# A nanobody against the helical face of RelE

An exposed tryptophan flanked by aliphatic side chains and aspartates poses a mixed chemical problem. A binder has to cover the greasy surface while giving any carboxylate it buries a partner in place of water. Such a site, built mostly from helices with a strand along one edge, lies on the translation repressor RelE from *Candidatus* Termititenax persephonae.

Target sequence: MPKSKPDTELLVQAQEDIRKIVNYLSEQSTLAADNFIQKVWHALDQLALFPESAPVSKNVRLSGEKYRTLVLVYNYLLFYKIHKQTVIVYRILNGKRNYGEFV

Starting nanobody: QVQLVESGGGVVQTGDSLMLSCTVSGHISSGYPVGWFRQTPRKQREFVAAISPAGSFTIYGNSVKGRFTVSRDNAKNMVYLRMNSLKPEDTAVYFCAVLRLVSVSDPTEEDAAYWGQGTQVTVSS

Structure prediction before any mutation:
Amino acid sequence: MPKSKPDTELLVQAQEDIRKIVNYLSEQSTLAADNFIQKVWHALDQLALFPESAPVSKNVRLSGEKYRTLVLVYNYLLFYKIHKQTVIVYRILNGKRNYGEFV
Amino acid sequence: QVQLVESGGGVVQTGDSLMLSCTVSGHISSGYPVGWFRQTPRKQREFVAAISPAGSFTIYGNSVKGRFTVSRDNAKNMVYLRMNSLKPEDTAVYFCAVLRLVSVSDPTEEDAAYWGQGTQVTVSS
Repeated sequence: MPKSKPDTELLVQAQEDIRKIVNYLSEQSTLAADNFIQKVWHALDQLALFPESAPVSKNVRLSGEKYRTLVLVYNYLLFYKIHKQTVIVYRILNGKRNYGEFV
Repeated sequence: QVQLVESGGGVVQTGDSLMLSCTVSGHISSGYPVGWFRQTPRKQREFVAAISPAGSFTIYGNSVKGRFTVSRDNAKNMVYLRMNSLKPEDTAVYFCAVLRLVSVSDPTEEDAAYWGQGTQVTVSS
């Protein structure tokens, strides 16, 4: 049993990313939006237990800044860092866009 | 459809403990993120606590941190709110709801859906 879990924080922009994605998915299917919300929360559960479980970004700049990328659903990626035992979620973006410009 | 039903409210004395339950049913019987909110007359619903689908990530409102504990048992489709060291200002109708958005700093009632009907908690002086 782990002795402690890292704190988890979502930056305001990551929370806004979630809101926009949920609104977009809801226009097509309330079930799709619900599934996306579930996947985000399950990712937070995973990171609470295993903060280093997702790989460091393959993007050269993001790797140099120590970003990690966790795959969600519908091609969305969760970008986070670990700082002093805190998981900080920076962005959630579609993996088909040039996300290096927006992280 | 997701349905949430609260139970366990009642009248207690200052300093007492009480545990509320939220039964969660619907097309996903385990794994919904659930939030507890409370409401007094003439006020908007105040965030109390939230728990992730597996229970590994919890959030507490500042007024209850250290006194309240949120937990869950997914085998029973239950979410619990253990309230210790109750004060008269904890008197409210308590609601559980599914969280539609992830907010760790200031969840509001706009971040939640599929509200239960509420259960009254009254803390006497």

The structures and binding effects described here, however plausible, are only predictions and were not measured. Residues are numbered sequentially along each chain, without an antibody numbering scheme.

In the starting model, the target's Trp41 was surrounded by the binder's Pro33 from CDR1, Ser52, Pro53 and Phe57 from CDR2, and Leu99 and Val102 from CDR3. One helical turn away, the target's Asp45 formed hydrogen bonds with the binder's Ser52 and the backbone of Ala54 and Ser56. A script chose each mutation and applied it to the current lead, initially this design.

## CDR1 beside the tryptophan-bearing helix

The first trial, Pro33Thr in CDR1, gave a poorer predicted binder than the starting design. The proline ring had rested against the target's Trp41, and with threonine the nanobody could not be placed reliably. Proline offers a compact nonpolar surface and restrains the backbone, and either property may have been missed.

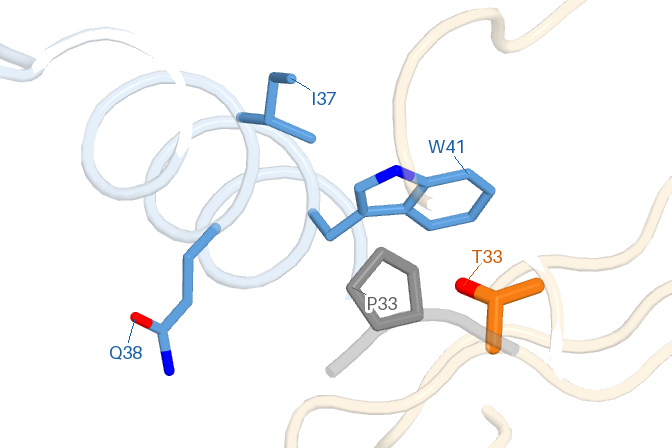
Pro33Thr is shown with the old side chain in gray, the new one in orange, and the target's Ile37, Gln38 and Trp41 in blue. Here and below, any dashes link polar atoms that lie close in one sampled model; some don't hold up in repeat predictions, and the text doesn't count them.

Next door, Tyr32Gly left predicted binding about the same and was not kept. The tyrosine had only grazed the target's Gln38, and glycine made no steady contact. Elsewhere, the binder's Ser56 and Val104 gained packing against the target's Leu49 and Leu10, respectively, and its Ser105 formed a hydrogen bond to the target's Gln15. Either the ring contributed little in this design or those gains offset its loss.

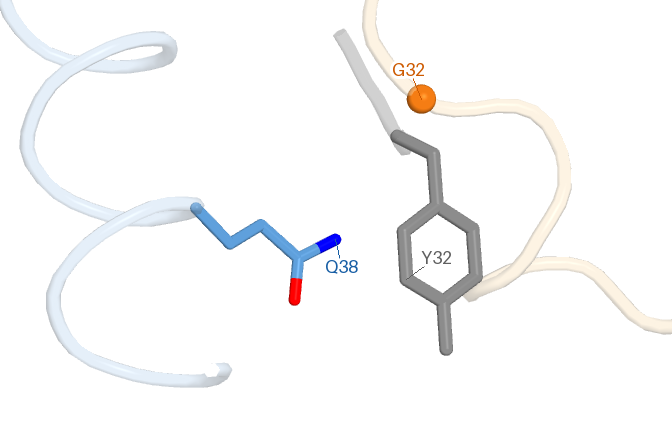
Tyr32Gly is shown beside the target's Gln38.

## CDR2 and the residues around the indole

In CDR2, Phe57Ile was predicted to improve binding greatly, and it became the current lead. Phenylalanine had lain against the target's Thr8, Trp41 and Leu44, whereas isoleucine kept Thr8 and Leu44 and exchanged Trp41 for Ala48. Farther along the helix, the binder's Tyr32 now hydrogen-bonded to the target's Asp34 and packed against Gln38, while the binder's Arg100 formed a salt bridge with Asp34. The smaller, branched side chain may have let the whole nanobody settle more favorably, so the benefit need not have been local.

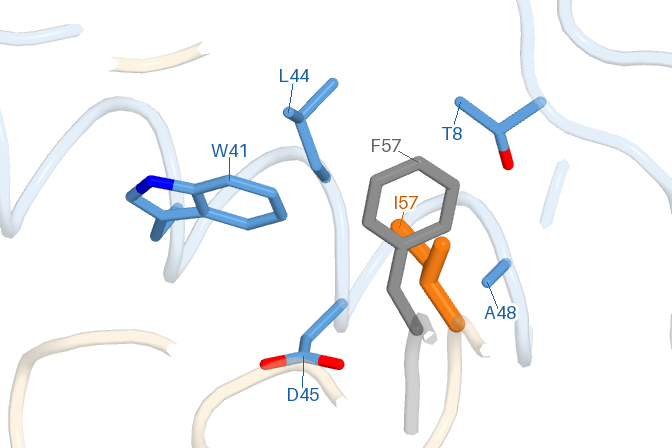
Phe57Ile is shown among the target's Thr8, Trp41, Leu44, Asp45 and Ala48.

Ser52Val, in the same loop, underperformed the new lead by a wide margin in silico. Serine had both touched the target's Trp41 and hydrogen-bonded to Asp45, and the valine variant had no dependable binding geometry. Removing a hydroxyl beside a partly covered carboxylate was the likely cost.

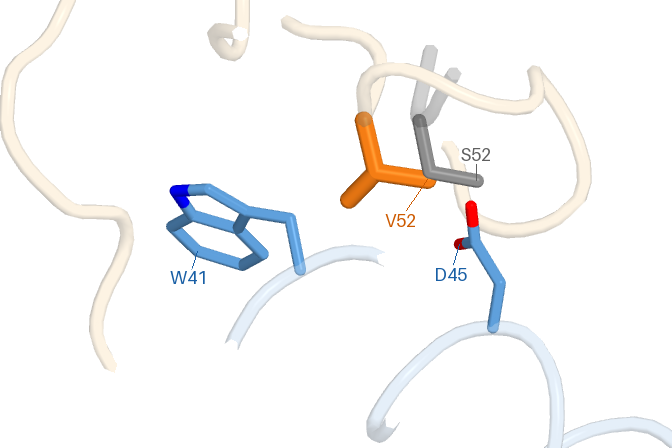
Ser52Val is shown with the target's Trp41 and Asp45.

Back in CDR1, Pro33Ile was far inferior by the score. The nanobody adopted a different pose, in which residue 33 met the target's Ile37 in place of Trp41. Hydrophobicity alone was apparently no substitute for the shape and rigidity of proline.

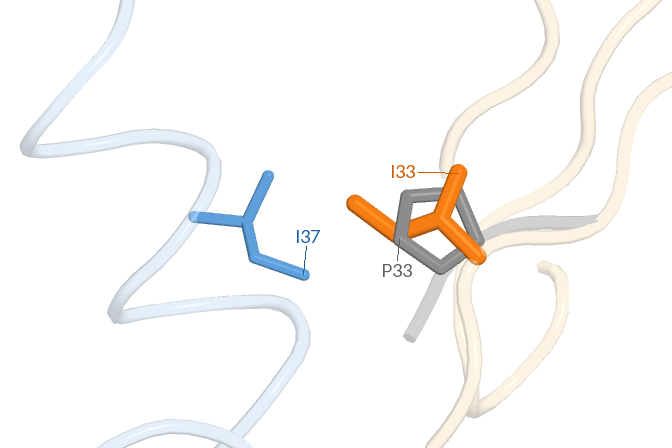
Pro33Ile is shown near the target's Ile37, with the old binder laid onto the new pose.

Pro53Val, in CDR2, was predicted to weaken binding. Proline's packing against the target's Trp41 gave way to a backbone hydrogen bond to Asp45. The binder's Ser30 and Gly31 gained hydrogen bonds to the target's Gln38, as did its Tyr114 to Asp34, but its Tyr32 let go of Asp34 and Gln38, and its Arg100 left the target's Ile37. The new polar contacts seemingly did not repay these losses.

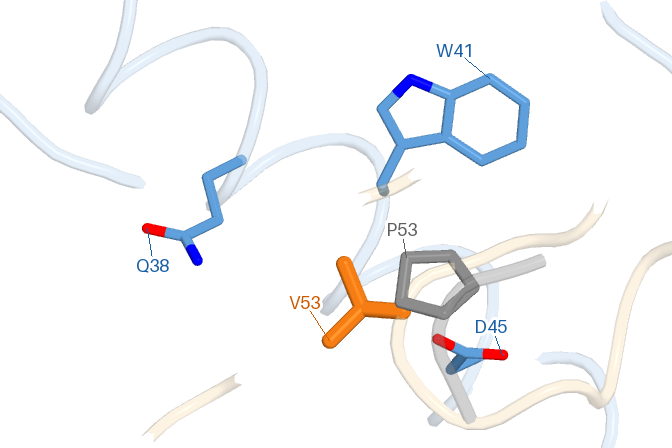
Pro53Val is shown with the target's Gln38, Trp41 and Asp45.

The isomeric mutation Ile57Leu made a poorer predicted binder. Where isoleucine had fitted against the target's Thr8, Leu44 and Ala48, leucine only skimmed Lys5, Thr8, Trp41 and Asp45. In CDR3, Val102 lost the target's Ile18 and Val104 lost its Glu9. With side-chain volume unchanged, the position of the branch probably mattered.

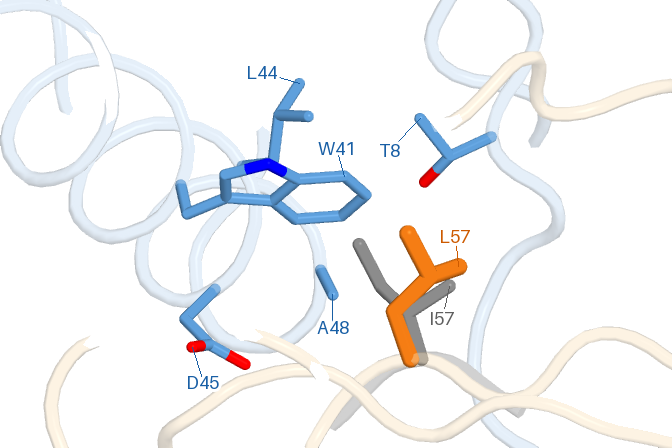
Ile57Leu is shown among the target's Thr8, Trp41, Leu44, Asp45 and Ala48.

## The turns and flanks of CDR1 and CDR2

Gly31Met, in CDR1, underperformed in silico. In the current lead, glycine made only glancing contact with the target's Gln38 and Trp41. Methionine packed against Gln38, but the binder's Tyr32 lost both its own contact there and its hydrogen bond to the target's Asp34. Adding a side chain may have disturbed a loop conformation that glycine allowed.

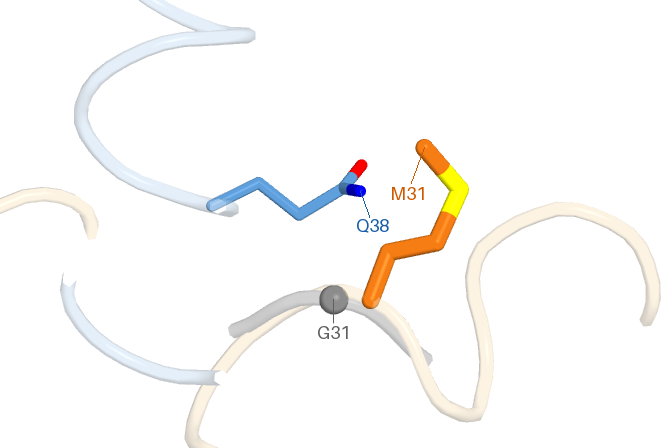
Gly31Met is shown beside the target's Gln38.

Pro33Arg was predicted to impair binding severely. Arginine still lay against the target's Trp41, and the binder's Leu101 gained contact with the target's Ile37 and Gln38. However, the binder's Tyr32 came away from Asp34 and Gln38, and its Arg100 lost the salt bridge. This suggested that proline helped to position its neighbors as well as covering the indole.

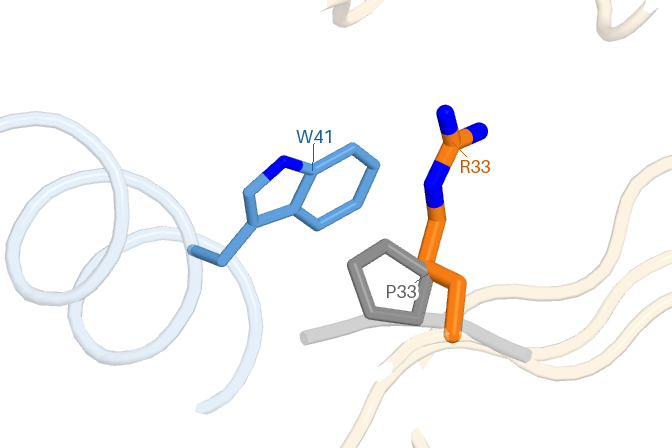
Pro33Arg is shown against the target's Trp41.

At the tip of CDR2, Gly55Leu was inferior to the current lead by the score. Glycine had been at the fringe of the target's Lys5 and Asp45, and leucine merely brushed Asp45. The binder's Arg100 and Val104 lost their packing against the target's Ile37 and Glu9, respectively. Glycine tolerates backbone angles that leucine disfavors, so strain in this turn was a possible cause.

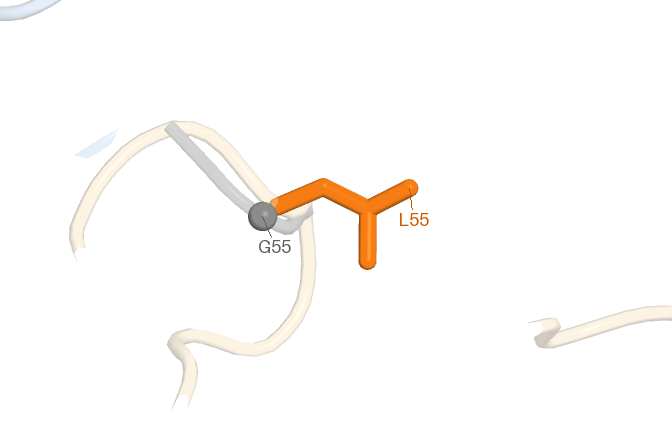
Gly55Leu is shown with no target residue close enough to be drawn.

Ser52Ala produced a far poorer predicted binder. Serine's contacts with the target's Trp41 and Asp45 were replaced by no convincing arrangement of the complex. Since alanine is smaller than serine, crowding could hardly be blamed, and the missing hydroxyl was the simplest explanation shared with valine.

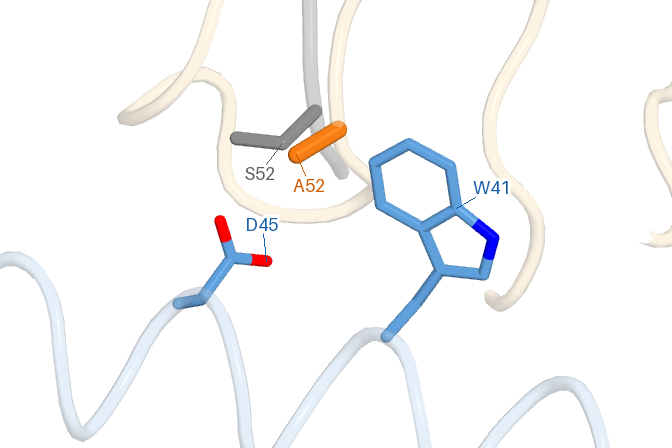
Ser52Ala is shown with the target's Trp41 and Asp45.

The aromatic mutation Gly31Tyr was predicted to weaken binding. Tyrosine packed against the target's Gln38, which glycine had scarcely reached, and no losses appeared elsewhere. The contacts did not explain this result, although together with methionine it suggested that the loop preferred glycine.

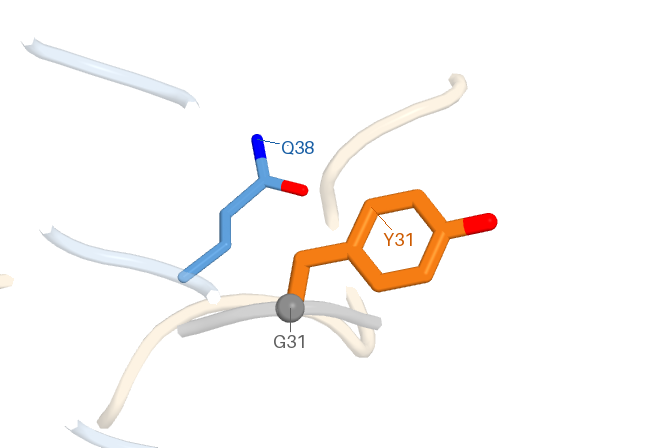
Gly31Tyr is shown beside the target's Gln38.

Ile57Val, which shortened the side chain by one carbon, underperformed badly in silico. Valine touched the target's Trp41 and Leu44 but no longer Thr8 or Ala48. The binder's Ser103 gained a hydrogen bond to the target's Gln15, while its Arg100 lost Asp34 and Ile37 and its Val104 lost Glu9. Taken with leucine, this implied that the position needed both the reach of isoleucine and its branch at the beta carbon.

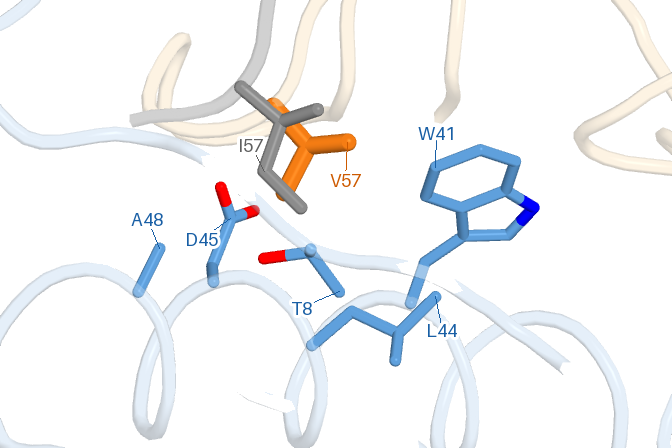
Ile57Val is shown among the target's Thr8, Trp41, Leu44, Asp45 and Ala48.

## CDR3 and the hydrophobic patch between the helices

Leu101Val, in CDR3, outperformed the current lead in silico and was carried forward alongside Phe57Ile. Leucine had packed against the target's Ile18, Arg19 and Val22 in the starting design, but in the lead it only grazed Trp41. Valine made a backbone hydrogen bond to Trp41, while the binder's Val104 lost its contact with that residue. Because the new bond came from the main chain, the shorter, beta-branched residue probably acted by adjusting the loop.

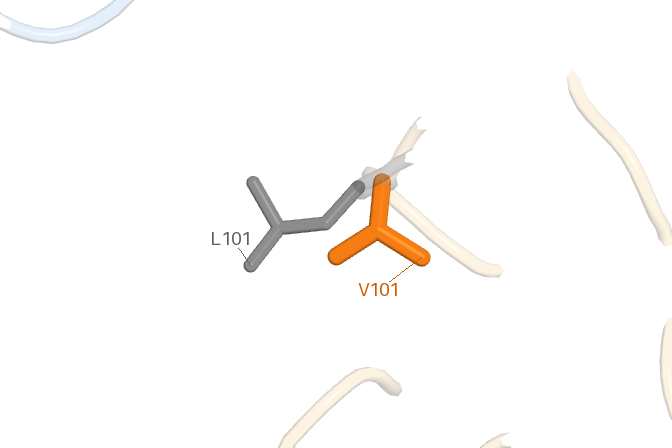
Leu101Val is shown without target residues, as none lies near enough to be drawn.

At the adjacent position, Val102Leu was far inferior to this new lead by the score. Both side chains packed against the target's Ile18, Ile37, Val40 and Trp41. With leucine, however, the binder's Val101 lost its backbone hydrogen bond and its Val104 left the target's Glu9. The longer side chain may have occupied the same patch at the price of displacing the loop around it.

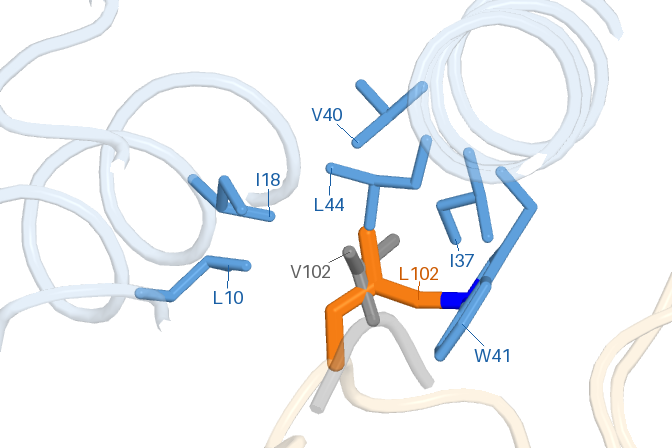
Val102Leu is shown among the target's Leu10, Ile18, Ile37, Val40, Trp41 and Leu44.

## The center of the site

Ser52Gly, in CDR2, was predicted to impair binding greatly. Glycine retained only marginal contact with the target's Trp41 and Asp45, and the hydrogen bonds to Asp45 from both the serine and the binder's Ser56 backbone disappeared. The binder's Tyr32 also lost the target's Asp34 and Ile37. New hydrogen bonds from its Ser30 and Gly31 to Gln38, and from its Tyr114 to Asp34, did not compensate. As with valine and alanine, the result pointed to the hydroxyl, which may have organized the loop around the carboxylate.

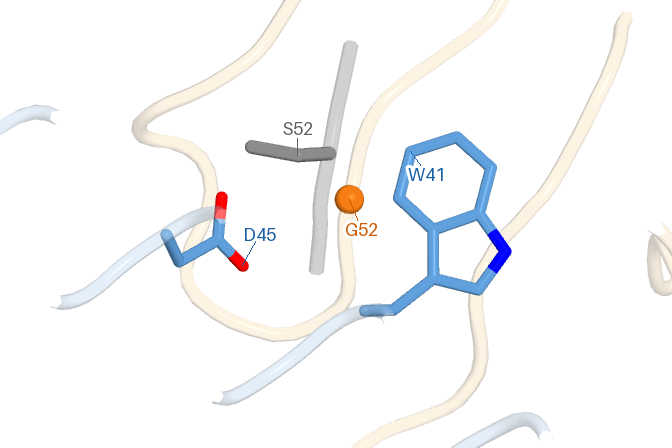
Ser52Gly is shown with the target's Trp41 and Asp45.

Pro33Asn, in CDR1, gave a much poorer predicted binder. Proline had covered part of the target's Trp41, whereas the asparagine variant found no trustworthy pose. A polar amide, like the other replacements tried here, presumably could not reproduce a rigid, compact ring.

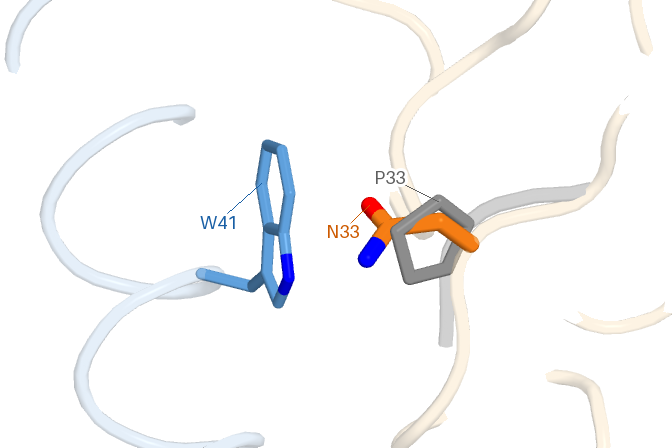
Pro33Asn is shown near the target's Trp41, with the variant laid onto the earlier design's pose.

## The interface as a whole

The best design carried Phe57Ile and Leu101Val. It was a far better predicted binder than the starting nanobody, although confidence in its modelled interface was only moderate.

Final nanobody: QVQLVESGGGVVQTGDSLMLSCTVSGHISSGYPVGWFRQTPRKQREFVAAISPAGSITIYGNSVKGRFTVSRDNAKNMVYLRMNSLKPEDTAVYFCAVLRVVSVSDPTEEDAAYWGQGTQVTVSS

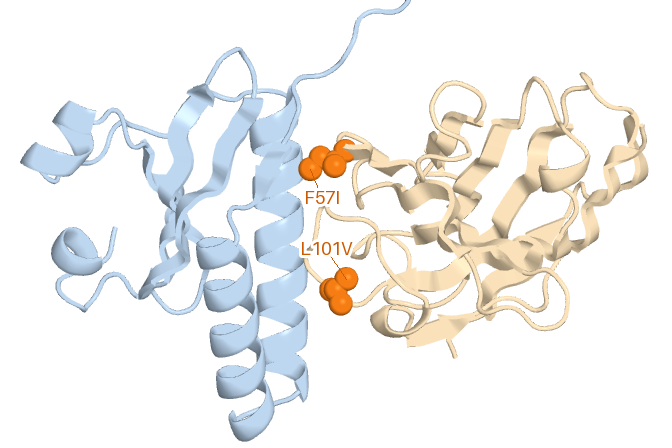
The final complex is shown with the target in pale blue, the binder in pale orange, and the side chains that differ from the start as orange spheres.

The predictions favored a binder that enclosed the target's Trp41 with compact residues: prolines at 33 and 53, serine at 52 and valine at 102, with valine at 101 presenting its backbone for a hydrogen bond. The target's Asp45 was best served by the binder's Ser52 hydroxyl together with the backbone of Ala54 and Ser56. On either side, isoleucine at 57 suited the target's Thr8, Leu44 and Ala48, and valine at 102 suited its Ile18, Ile37 and Val40. At the edges, the binder's Val104 met the target's Glu9, and its Tyr32, though dispensable at the start, ended up engaging Asp34, Ile37 and Gln38.

The predictions disfavored replacing either proline, removing the hydroxyl at 52, putting large side chains on the glycines at 31 and 55, or lengthening valine at 102. At 57, phenylalanine, leucine and valine all fell short of isoleucine. Overall, they favored closely matched aliphatic shapes and a well-satisfied aspartate over added hydrophobic bulk.